Side-chain edits to a nanobody against a DUF370 domain-containing protein

An aspartate in a loop, next to a run of largely hydrophobic strand residues, marks the site considered here on the DUF370 domain-containing protein of Oenococcus oeni. Every structure and binding outcome below comes from prediction, and none has been measured.

Target sequence: MFDVIKSLLKTNDHVVINFSDSSSREIKKIERYPKNLDILVGTDTANFLIYFSTDKIVTVIPDAHTTHINPLNI

Starting nanobody: QVQLVESGGGLVQPGGSLRLSCAASGFTLSDYSTGWFRQDPGKEREFVAALSGDGSILAYADSVKGRFTISRDNAKNTLYLQMNNPKPEDTAVYYCARAGTRSLAVRVSEYAYWGQGTQVTVSS

The predicted pose of the binder on its target:
Amino acid sequence: MFDVIKSLLKTNDHVVINFSDSSSREIKKIERYPKNLDILVGTDTANFLIYFSTDKIVTVIPDAHTTHINPLNI
Amino acid sequence: QVQLVESGGGLVQPGGSLRLSCAASGFTLSDYSTGWFRQDPGKEREFVAALSGDGSILAYADSVKGRFTISRDNAKNTLYLQMNNPKPEDTAVYYCARAGTRSLAVRVSEYAYWGQGTQVTVSS
Repeated sequence: MFDVIKSLLKTNDHVVINFSDSSSREIKKIERYPKNLDILVGTDTANFLIYFSTDKIVTVIPDAHTTHINPLNI
Repeated sequence: QVQLVESGGGLVQPGGSLRLSCAASGFTLSDYSTGWFRQDPGKEREFVAALSGDGSILAYADSVKGRFTISRDNAKNTLYLQMNNPKPEDTAVYYCARAGTRSLAVRVSEYAYWGQGTQVTVSS
């Protein structure tokens, strides 16, 4: 999961992570917590640090102002 | 009746430590998001740290990263803020608060119940 989020952040300004507690955070940066690789530390778009286990992630949705061409722009 | 009572505030030297406690009554801490806010005179309350109701998600303001730790003791129905290596800019009235929801909350507007506040002063 960490590598998937990291990869999405290369092409998106942030991702929306929905958690098992029904909360949602717009995450612009992700790191592993030292000494426990199952804990992630996300920086949200308000610069709060969000600590969570990977098993608490329900969905990860790319949500960015993107400049790529939309082939269905009709 | 929902009550939140902070204690443990006071004067601390830079580089020292202080632990704030918040005794909750009228509700179970694990049923709601709970957290700590702080306020300087004449300013709005500022987010410090919070826990989700099930304790699975934690949030911190960037300004306290690596120095402050939120925790709770469900058996005592008590929320804690461990303040390590405090700085003069951490001087404020600290408030314990309960949100209206179980889901993690970080905004003042999401918090419905507040304690009286406890003063923390970090000497220069």

Residues are numbered sequentially along each chain, not by an antibody scheme. Initially, binder Leu58 and Tyr60 form backbone hydrogen bonds with target Tyr51 and Leu49, while CDR3 meets the target's loop aspartate, Asp21. Each step edits the binder and is compared with the running best, at first the starting design.

The first step changes isoleucine 57 to tryptophan in CDR2, where the isoleucine rests against target Phe19. The variant is expected to be a far weaker binder. It has no reliable modelled pose, perhaps because the indole is too bulky for the space beside Phe19.

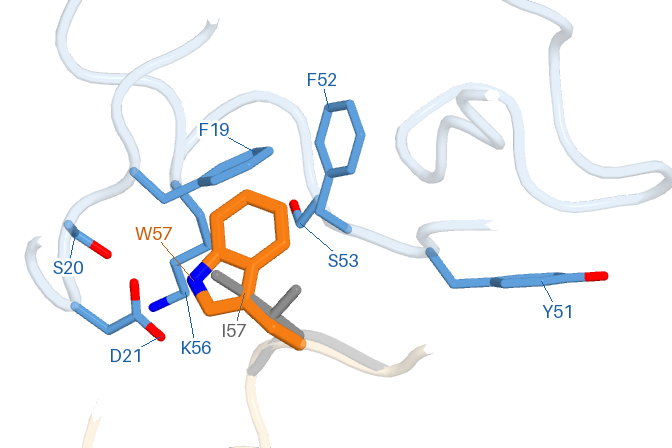
Isoleucine 57 to tryptophan, laid onto the earlier pose near target Phe19, Asp21 and Phe52, with the old side chain gray, the new one orange and target residues blue. Here and below, any dashes link polar atoms that lie close in one sampled model; the text counts only contacts that most of the models share.

Next comes serine 56 to glutamate, at a CDR2 position touching Lys56 in a target helix. The predicted effect is positive, and the variant becomes the running best. Glu56 still lies against the lysine, and binder Ile57 gains contact with target Phe52. Opposite charges probably help, although no salt bridge appears in this structure.

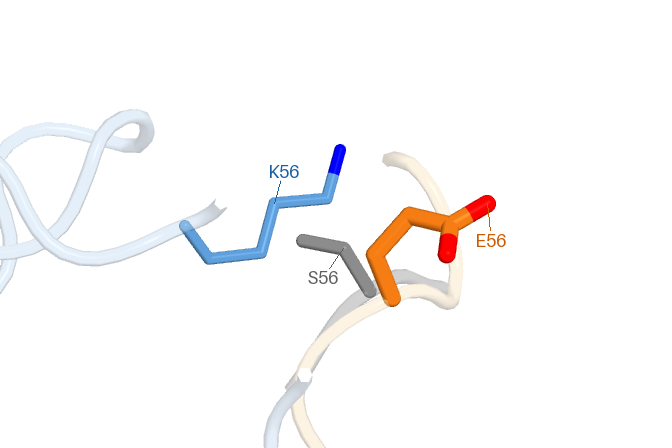
Serine 56 to glutamate, beside target Lys56.

The following step pairs isoleucine 57 to valine with leucine 104 to valine. Ile57 now touches target Phe19, Asp21 and Phe52, and the backbone of Leu104, in CDR3, hydrogen-bonds to Asp21. By the model, this variant is much less likely to bind. No dependable pose emerges. Shorter side chains may leave gaps, but the two edits cannot be separated.

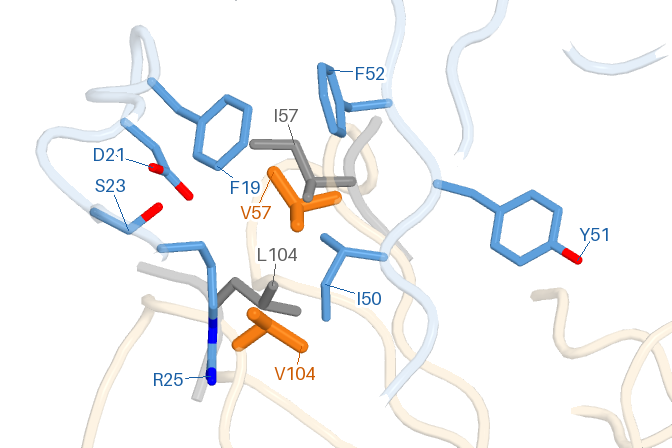
Isoleucine 57 to valine and leucine 104 to valine, with target Phe19, Asp21, Ile50 and Phe52.

Serine 103 to histidine alters a CDR3 residue that hydrogen-bonds to the backbone of target Asp21 and touches both Asp21 and Ser23. The predicted effect is strongly negative. His103 keeps only the Ser23 contact, and binder Ile57 loses Asp21. New contacts from binder Leu104 and Val106 to target Arg25, and from Leu104 to Ile50, apparently cannot replace the serine's hydrogen bond.

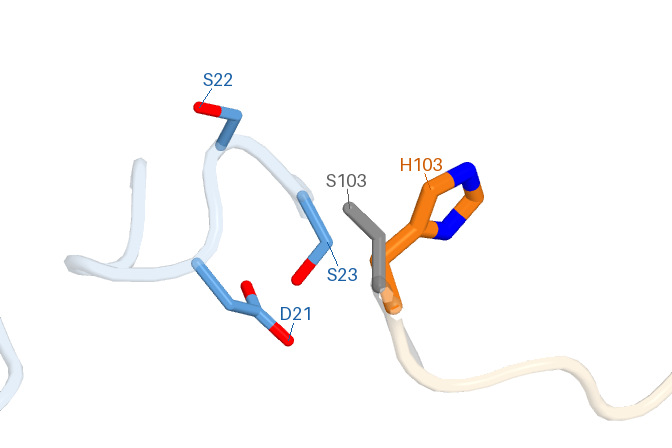
Serine 103 to histidine, near target Asp21, Ser22 and Ser23.

Serine 103 to threonine retains a hydroxyl at the same hydrogen-bonding position. A much weaker binder is expected. Thr103 touches target Asp21 but loses the hydrogen bond and Ser23; binder Ile57 loses Phe52, while Val106 gains Arg25. The extra methyl group may keep the hydroxyl from reaching its partner.

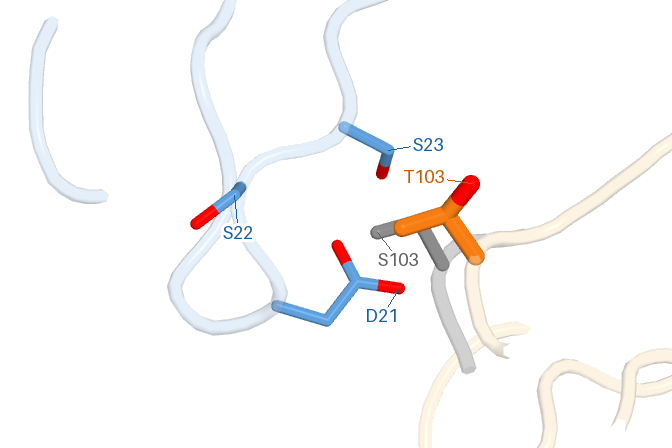
Serine 103 to threonine, near target Asp21, Ser22 and Ser23.

Another step combines leucine 58 to lysine, in CDR2, with leucine 104 to phenylalanine. The leucines bond through their backbones to target Tyr51 and Asp21, respectively. The model makes binding far less likely. Both bonds survive, and binder Asp54 and Glu56 form salt bridges with target Lys56, but binder Ile57 and Ser103 no longer nestle against Asp21. A charged lysine may be ill suited to the surface around Tyr51, though this pair alone cannot show it.

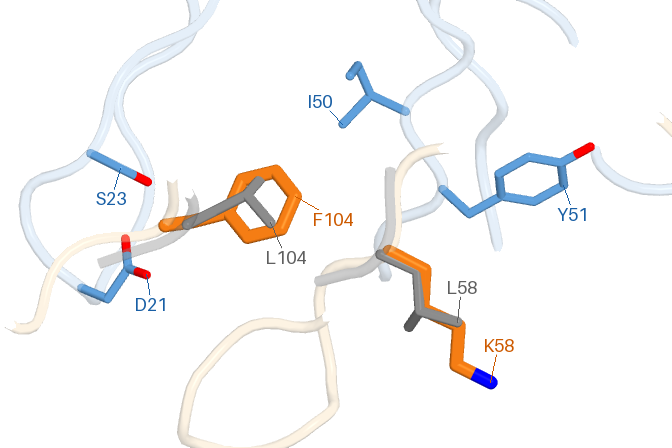
Leucine 58 to lysine and leucine 104 to phenylalanine, with target Asp21, Ile50 and Tyr51.

Leucine 104 to tyrosine is then tried with arginine 107 to leucine, both in CDR3. Leu104 supplies its backbone bond to target Asp21, whereas Arg107 only grazes target Ala46. The predicted effect is large and negative. The model cannot place this variant with confidence, so contacts offer no explanation.

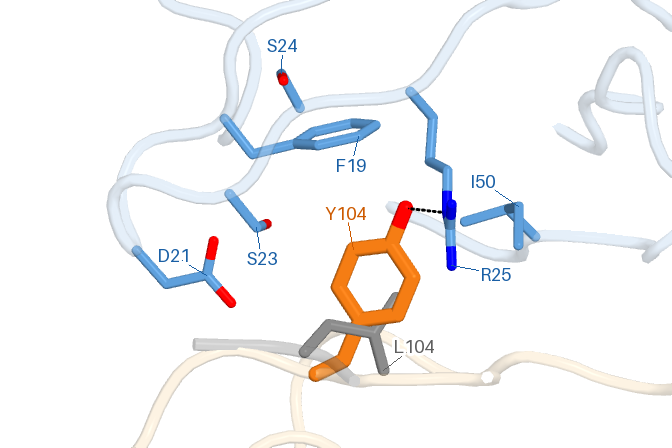
Leucine 104 to tyrosine, near target Asp21, Arg25 and Ile50.

Isoleucine 57 to arginine and leucine 104 to arginine replace the residue against target Phe19, Asp21 and Phe52 and the one bonded to Asp21. This design is expected to be a far weaker binder. Its pose is unresolved. Long, charged side chains plausibly fit badly among the hydrophobic residues here, despite the nearby aspartate.

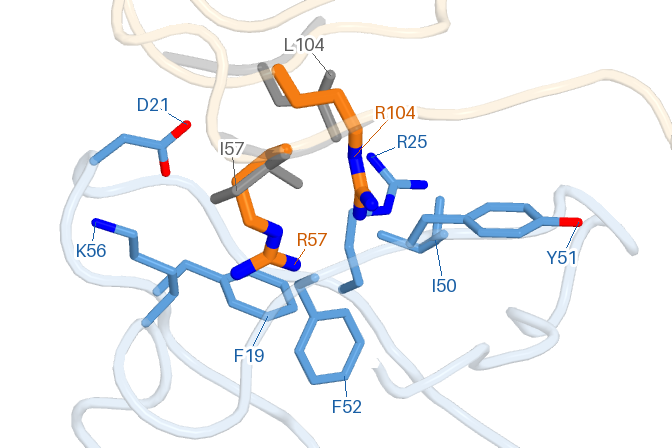
Isoleucine 57 to arginine and leucine 104 to arginine, laid onto the earlier pose near target Phe19, Asp21, Ile50 and Phe52.

The next edits are aspartate 54 to tyrosine and serine 103 to arginine. Asp54, in CDR2, just brushes target Lys56, and Ser103 holds the Asp21 backbone. Binding is much less likely, by the model, and no trustworthy pose is found. The earlier edits at 103 suggest that losing the serine could suffice, leaving the tyrosine's role unknown.

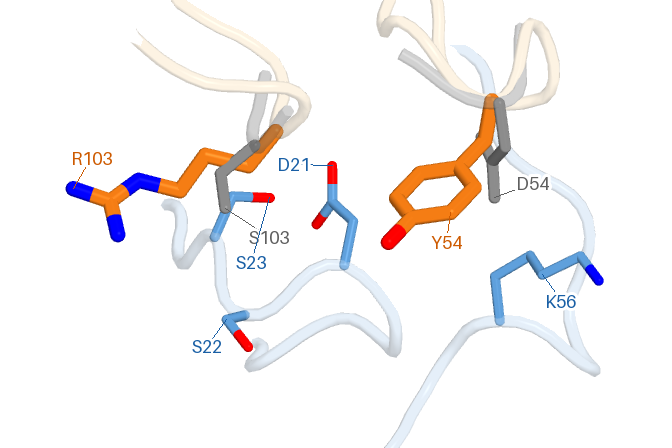
Aspartate 54 to tyrosine and serine 103 to arginine, with target Asp21, Ser23 and Lys56.

Leucine 58 to phenylalanine accompanies leucine 104 to phenylalanine, again at the backbone bonds to target Tyr51 and Asp21. The predicted effect is about neutral, and the running best stands. The bonds persist, and the salt bridges and lost Asp21 contacts match those of the Lys58 variant. However, Phe58 also leans on Tyr51, and binder Ala59 meets target Ile50. Since the two variants differ only at 58, an aromatic ring appears to suit that position much better than lysine.

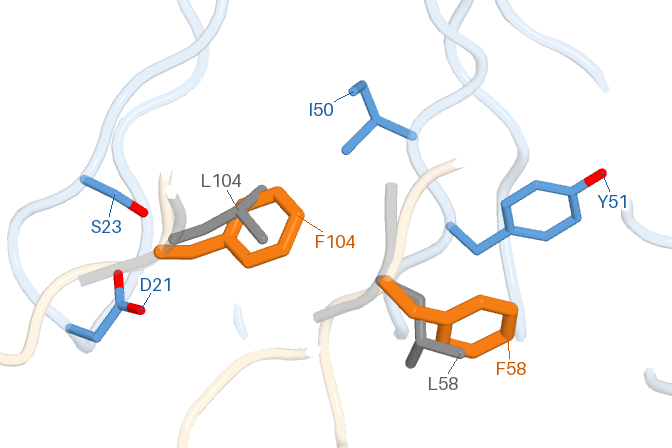
Leucine 58 to phenylalanine and leucine 104 to phenylalanine, with target Asp21, Ile50 and Tyr51.

Threonine 28 to alanine, at a CDR1 position without steady target contact, comes with glutamate 56 to serine, at the contact with target Lys56. The result is expected to be a weaker binder. Ser56 still touches the lysine, but binder Ile57 loses target Phe52, and Ala28 stays clear of the interface. This mirrors the earlier gain from glutamate, making its removal the likely cause.

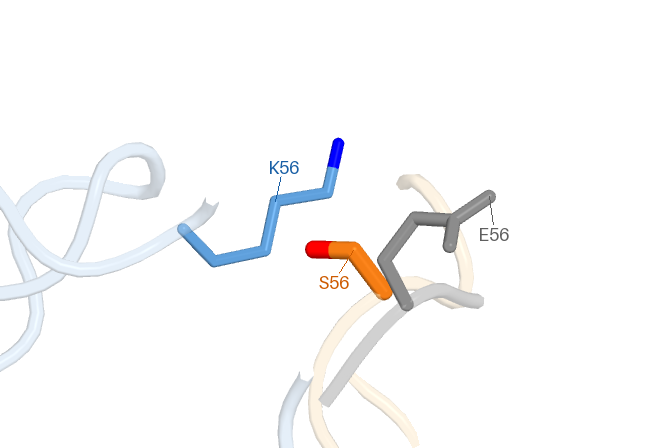
Glutamate 56 to serine, beside target Lys56.

Serine 109 to glutamate changes a CDR3 residue with no lasting hold on the target. By the model, binding is about as likely as before, and the edit is not kept. Glu109 likewise finds no partner, which probably explains the indifference.

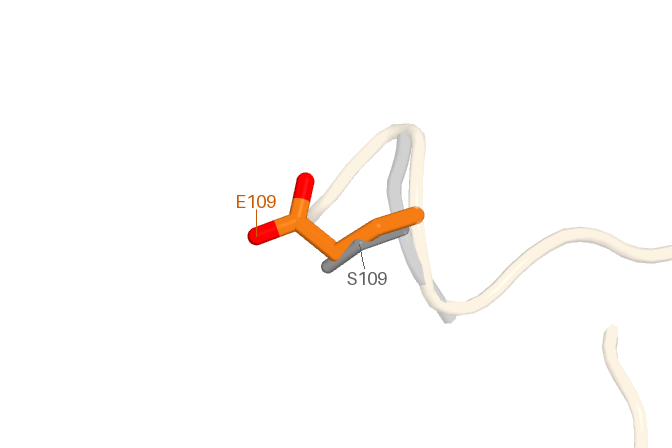
Serine 109 to glutamate, with no target residue close enough to draw.

Isoleucine 57 to leucine and serine 103 to aspartate alter the contact with target Phe19, Asp21 and Phe52 and the hydrogen bond to the Asp21 backbone. The predicted effect is sharply negative. No credible pose remains; the different branching at 57, an acid near Asp21, or both could be responsible.

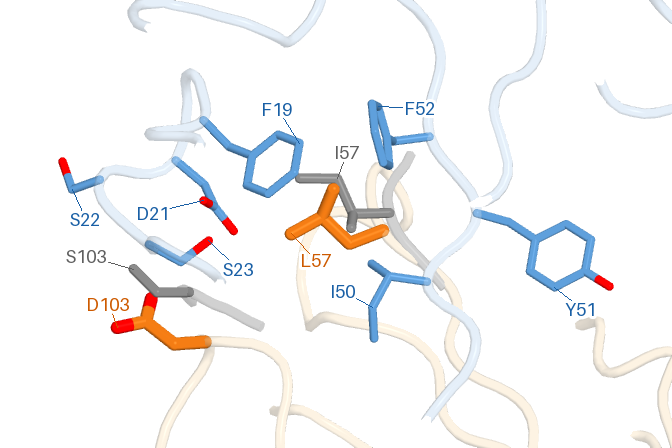
Isoleucine 57 to leucine and serine 103 to aspartate, with target Phe19, Asp21, Ser23 and Phe52.

Leucine 58 to tryptophan, at the backbone bond to target Tyr51, is paired with serine 109 to glutamate, away from the interface. The variant is expected to be a stronger binder, and both edits enter the running best. Trp58 keeps the bond and spreads across target Tyr51 and Ile39. Binder Glu56 forms a salt bridge with target Lys56, and binder Leu104 and Val106 reach Arg25. Because Glu109 alone changed little, the gain probably comes from the indole covering more hydrophobic surface.

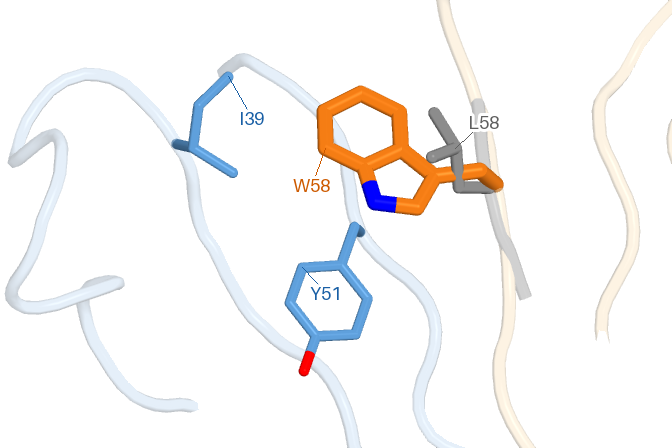
Leucine 58 to tryptophan, with target Ile39 and Tyr51.

Serine 103 to aspartate is now tested alone, at the hydrogen bond to the target Asp21 backbone. The model finds this design far less likely to bind. Asp103 touches target Ser22 and Ser23 but lacks that bond and brings its negative charge close to Asp21, which binder Ile57 no longer touches. Repulsion probably compounds the loss of the bond, a loss shared with histidine and threonine.

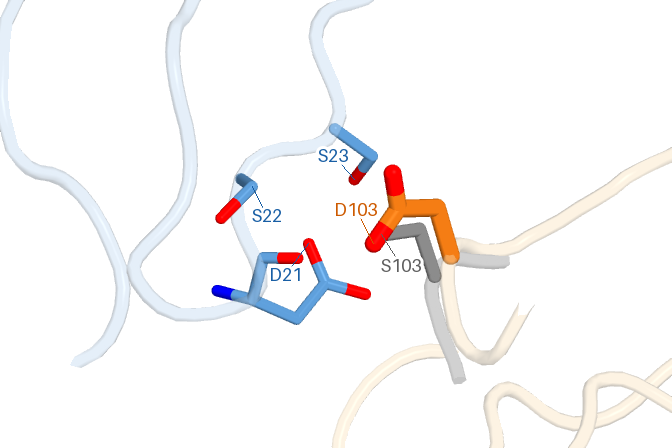
Serine 103 to aspartate, near target Asp21, Ser22 and Ser23.

Serine 52 to glutamate is combined with leucine 104 to valine. Ser52, in CDR2, lies at the fringe of target Asp21; Leu104 now bonds through its backbone to Asp21 and Arg25 and touches Ile50. The predicted effect is negative. Glu52 presses a like charge against Asp21, Val104 keeps both bonds but loses Ile50, and binder Ser103 loses target Ser23. Either repulsion or reduced packing could account for the decline.

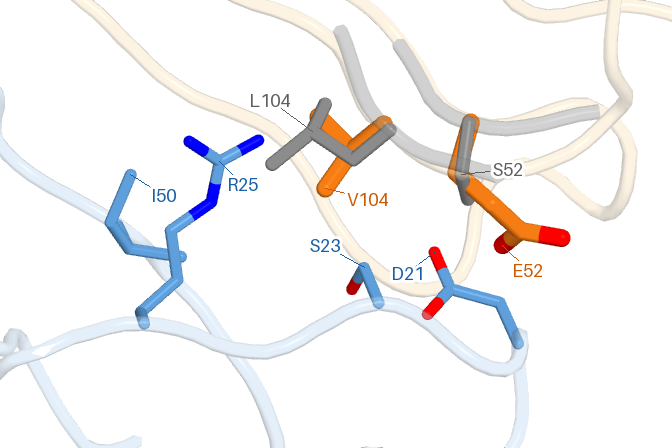
Serine 52 to glutamate and leucine 104 to valine, with target Asp21, Arg25 and Ile50.

Arginine 107 to serine and tyrosine 111 to phenylalanine change two CDR3 residues that make no steady target contact in the running best. A stronger binder is expected, and both edits are kept. Neither new residue engages the target, and binder Leu104 and Val106 lose target Arg25, so the contacts do not explain the gain.

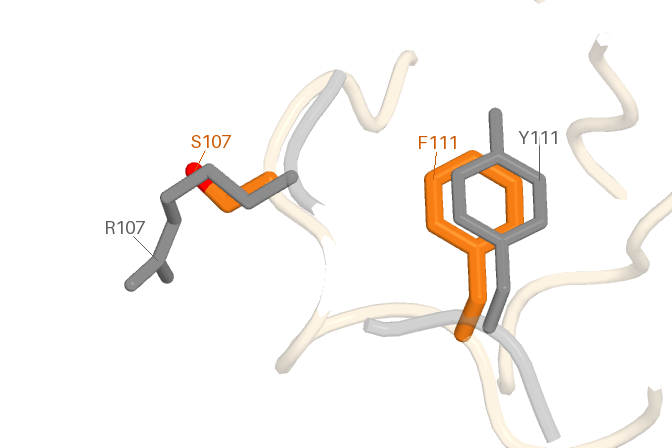
Arginine 107 to serine and tyrosine 111 to phenylalanine, with no target residue close enough to draw.

That variant is the overall best, carrying Glu56, Trp58, Ser107, Glu109 and Phe111. It has a confidently modelled interface and is expected to be a much stronger binder than the starting design.

Final nanobody: QVQLVESGGGLVQPGGSLRLSCAASGFTLSDYSTGWFRQDPGKEREFVAALSGDGEIWAYADSVKGRFTISRDNAKNTLYLQMNNPKPEDTAVYYCARAGTRSLAVSVEEFAYWGQGTQVTVSS

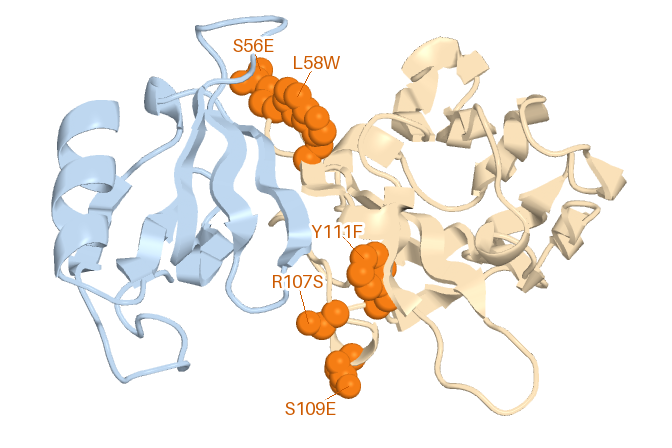
The final complex, with the target pale blue, the binder pale orange and side chains that differ from the start as orange spheres.

The predictions favor a binder that pairs its backbone with target Leu49 and Tyr51 through positions 60 and 58, with a large aromatic side chain at 58 covering Tyr51 and Ile39. They favor glutamate at 56 facing target Lys56, isoleucine at 57 against Phe19 and Phe52, and serine at 103 bonding to the Asp21 backbone. Position 104 bonds to Asp21 through its backbone and keeps leucine, although phenylalanine appears tolerable alongside Phe58. In the final model, binder Phe47 and Val106 also meet target Phe48, Ala59 meets Ile50, and Lys65 meets Leu49. The predictions argue against replacing Ser103, putting tryptophan at 57 or lysine at 58, and placing acids beside Asp21. Other replacements at 57 also fare poorly, though they appear only in paired edits.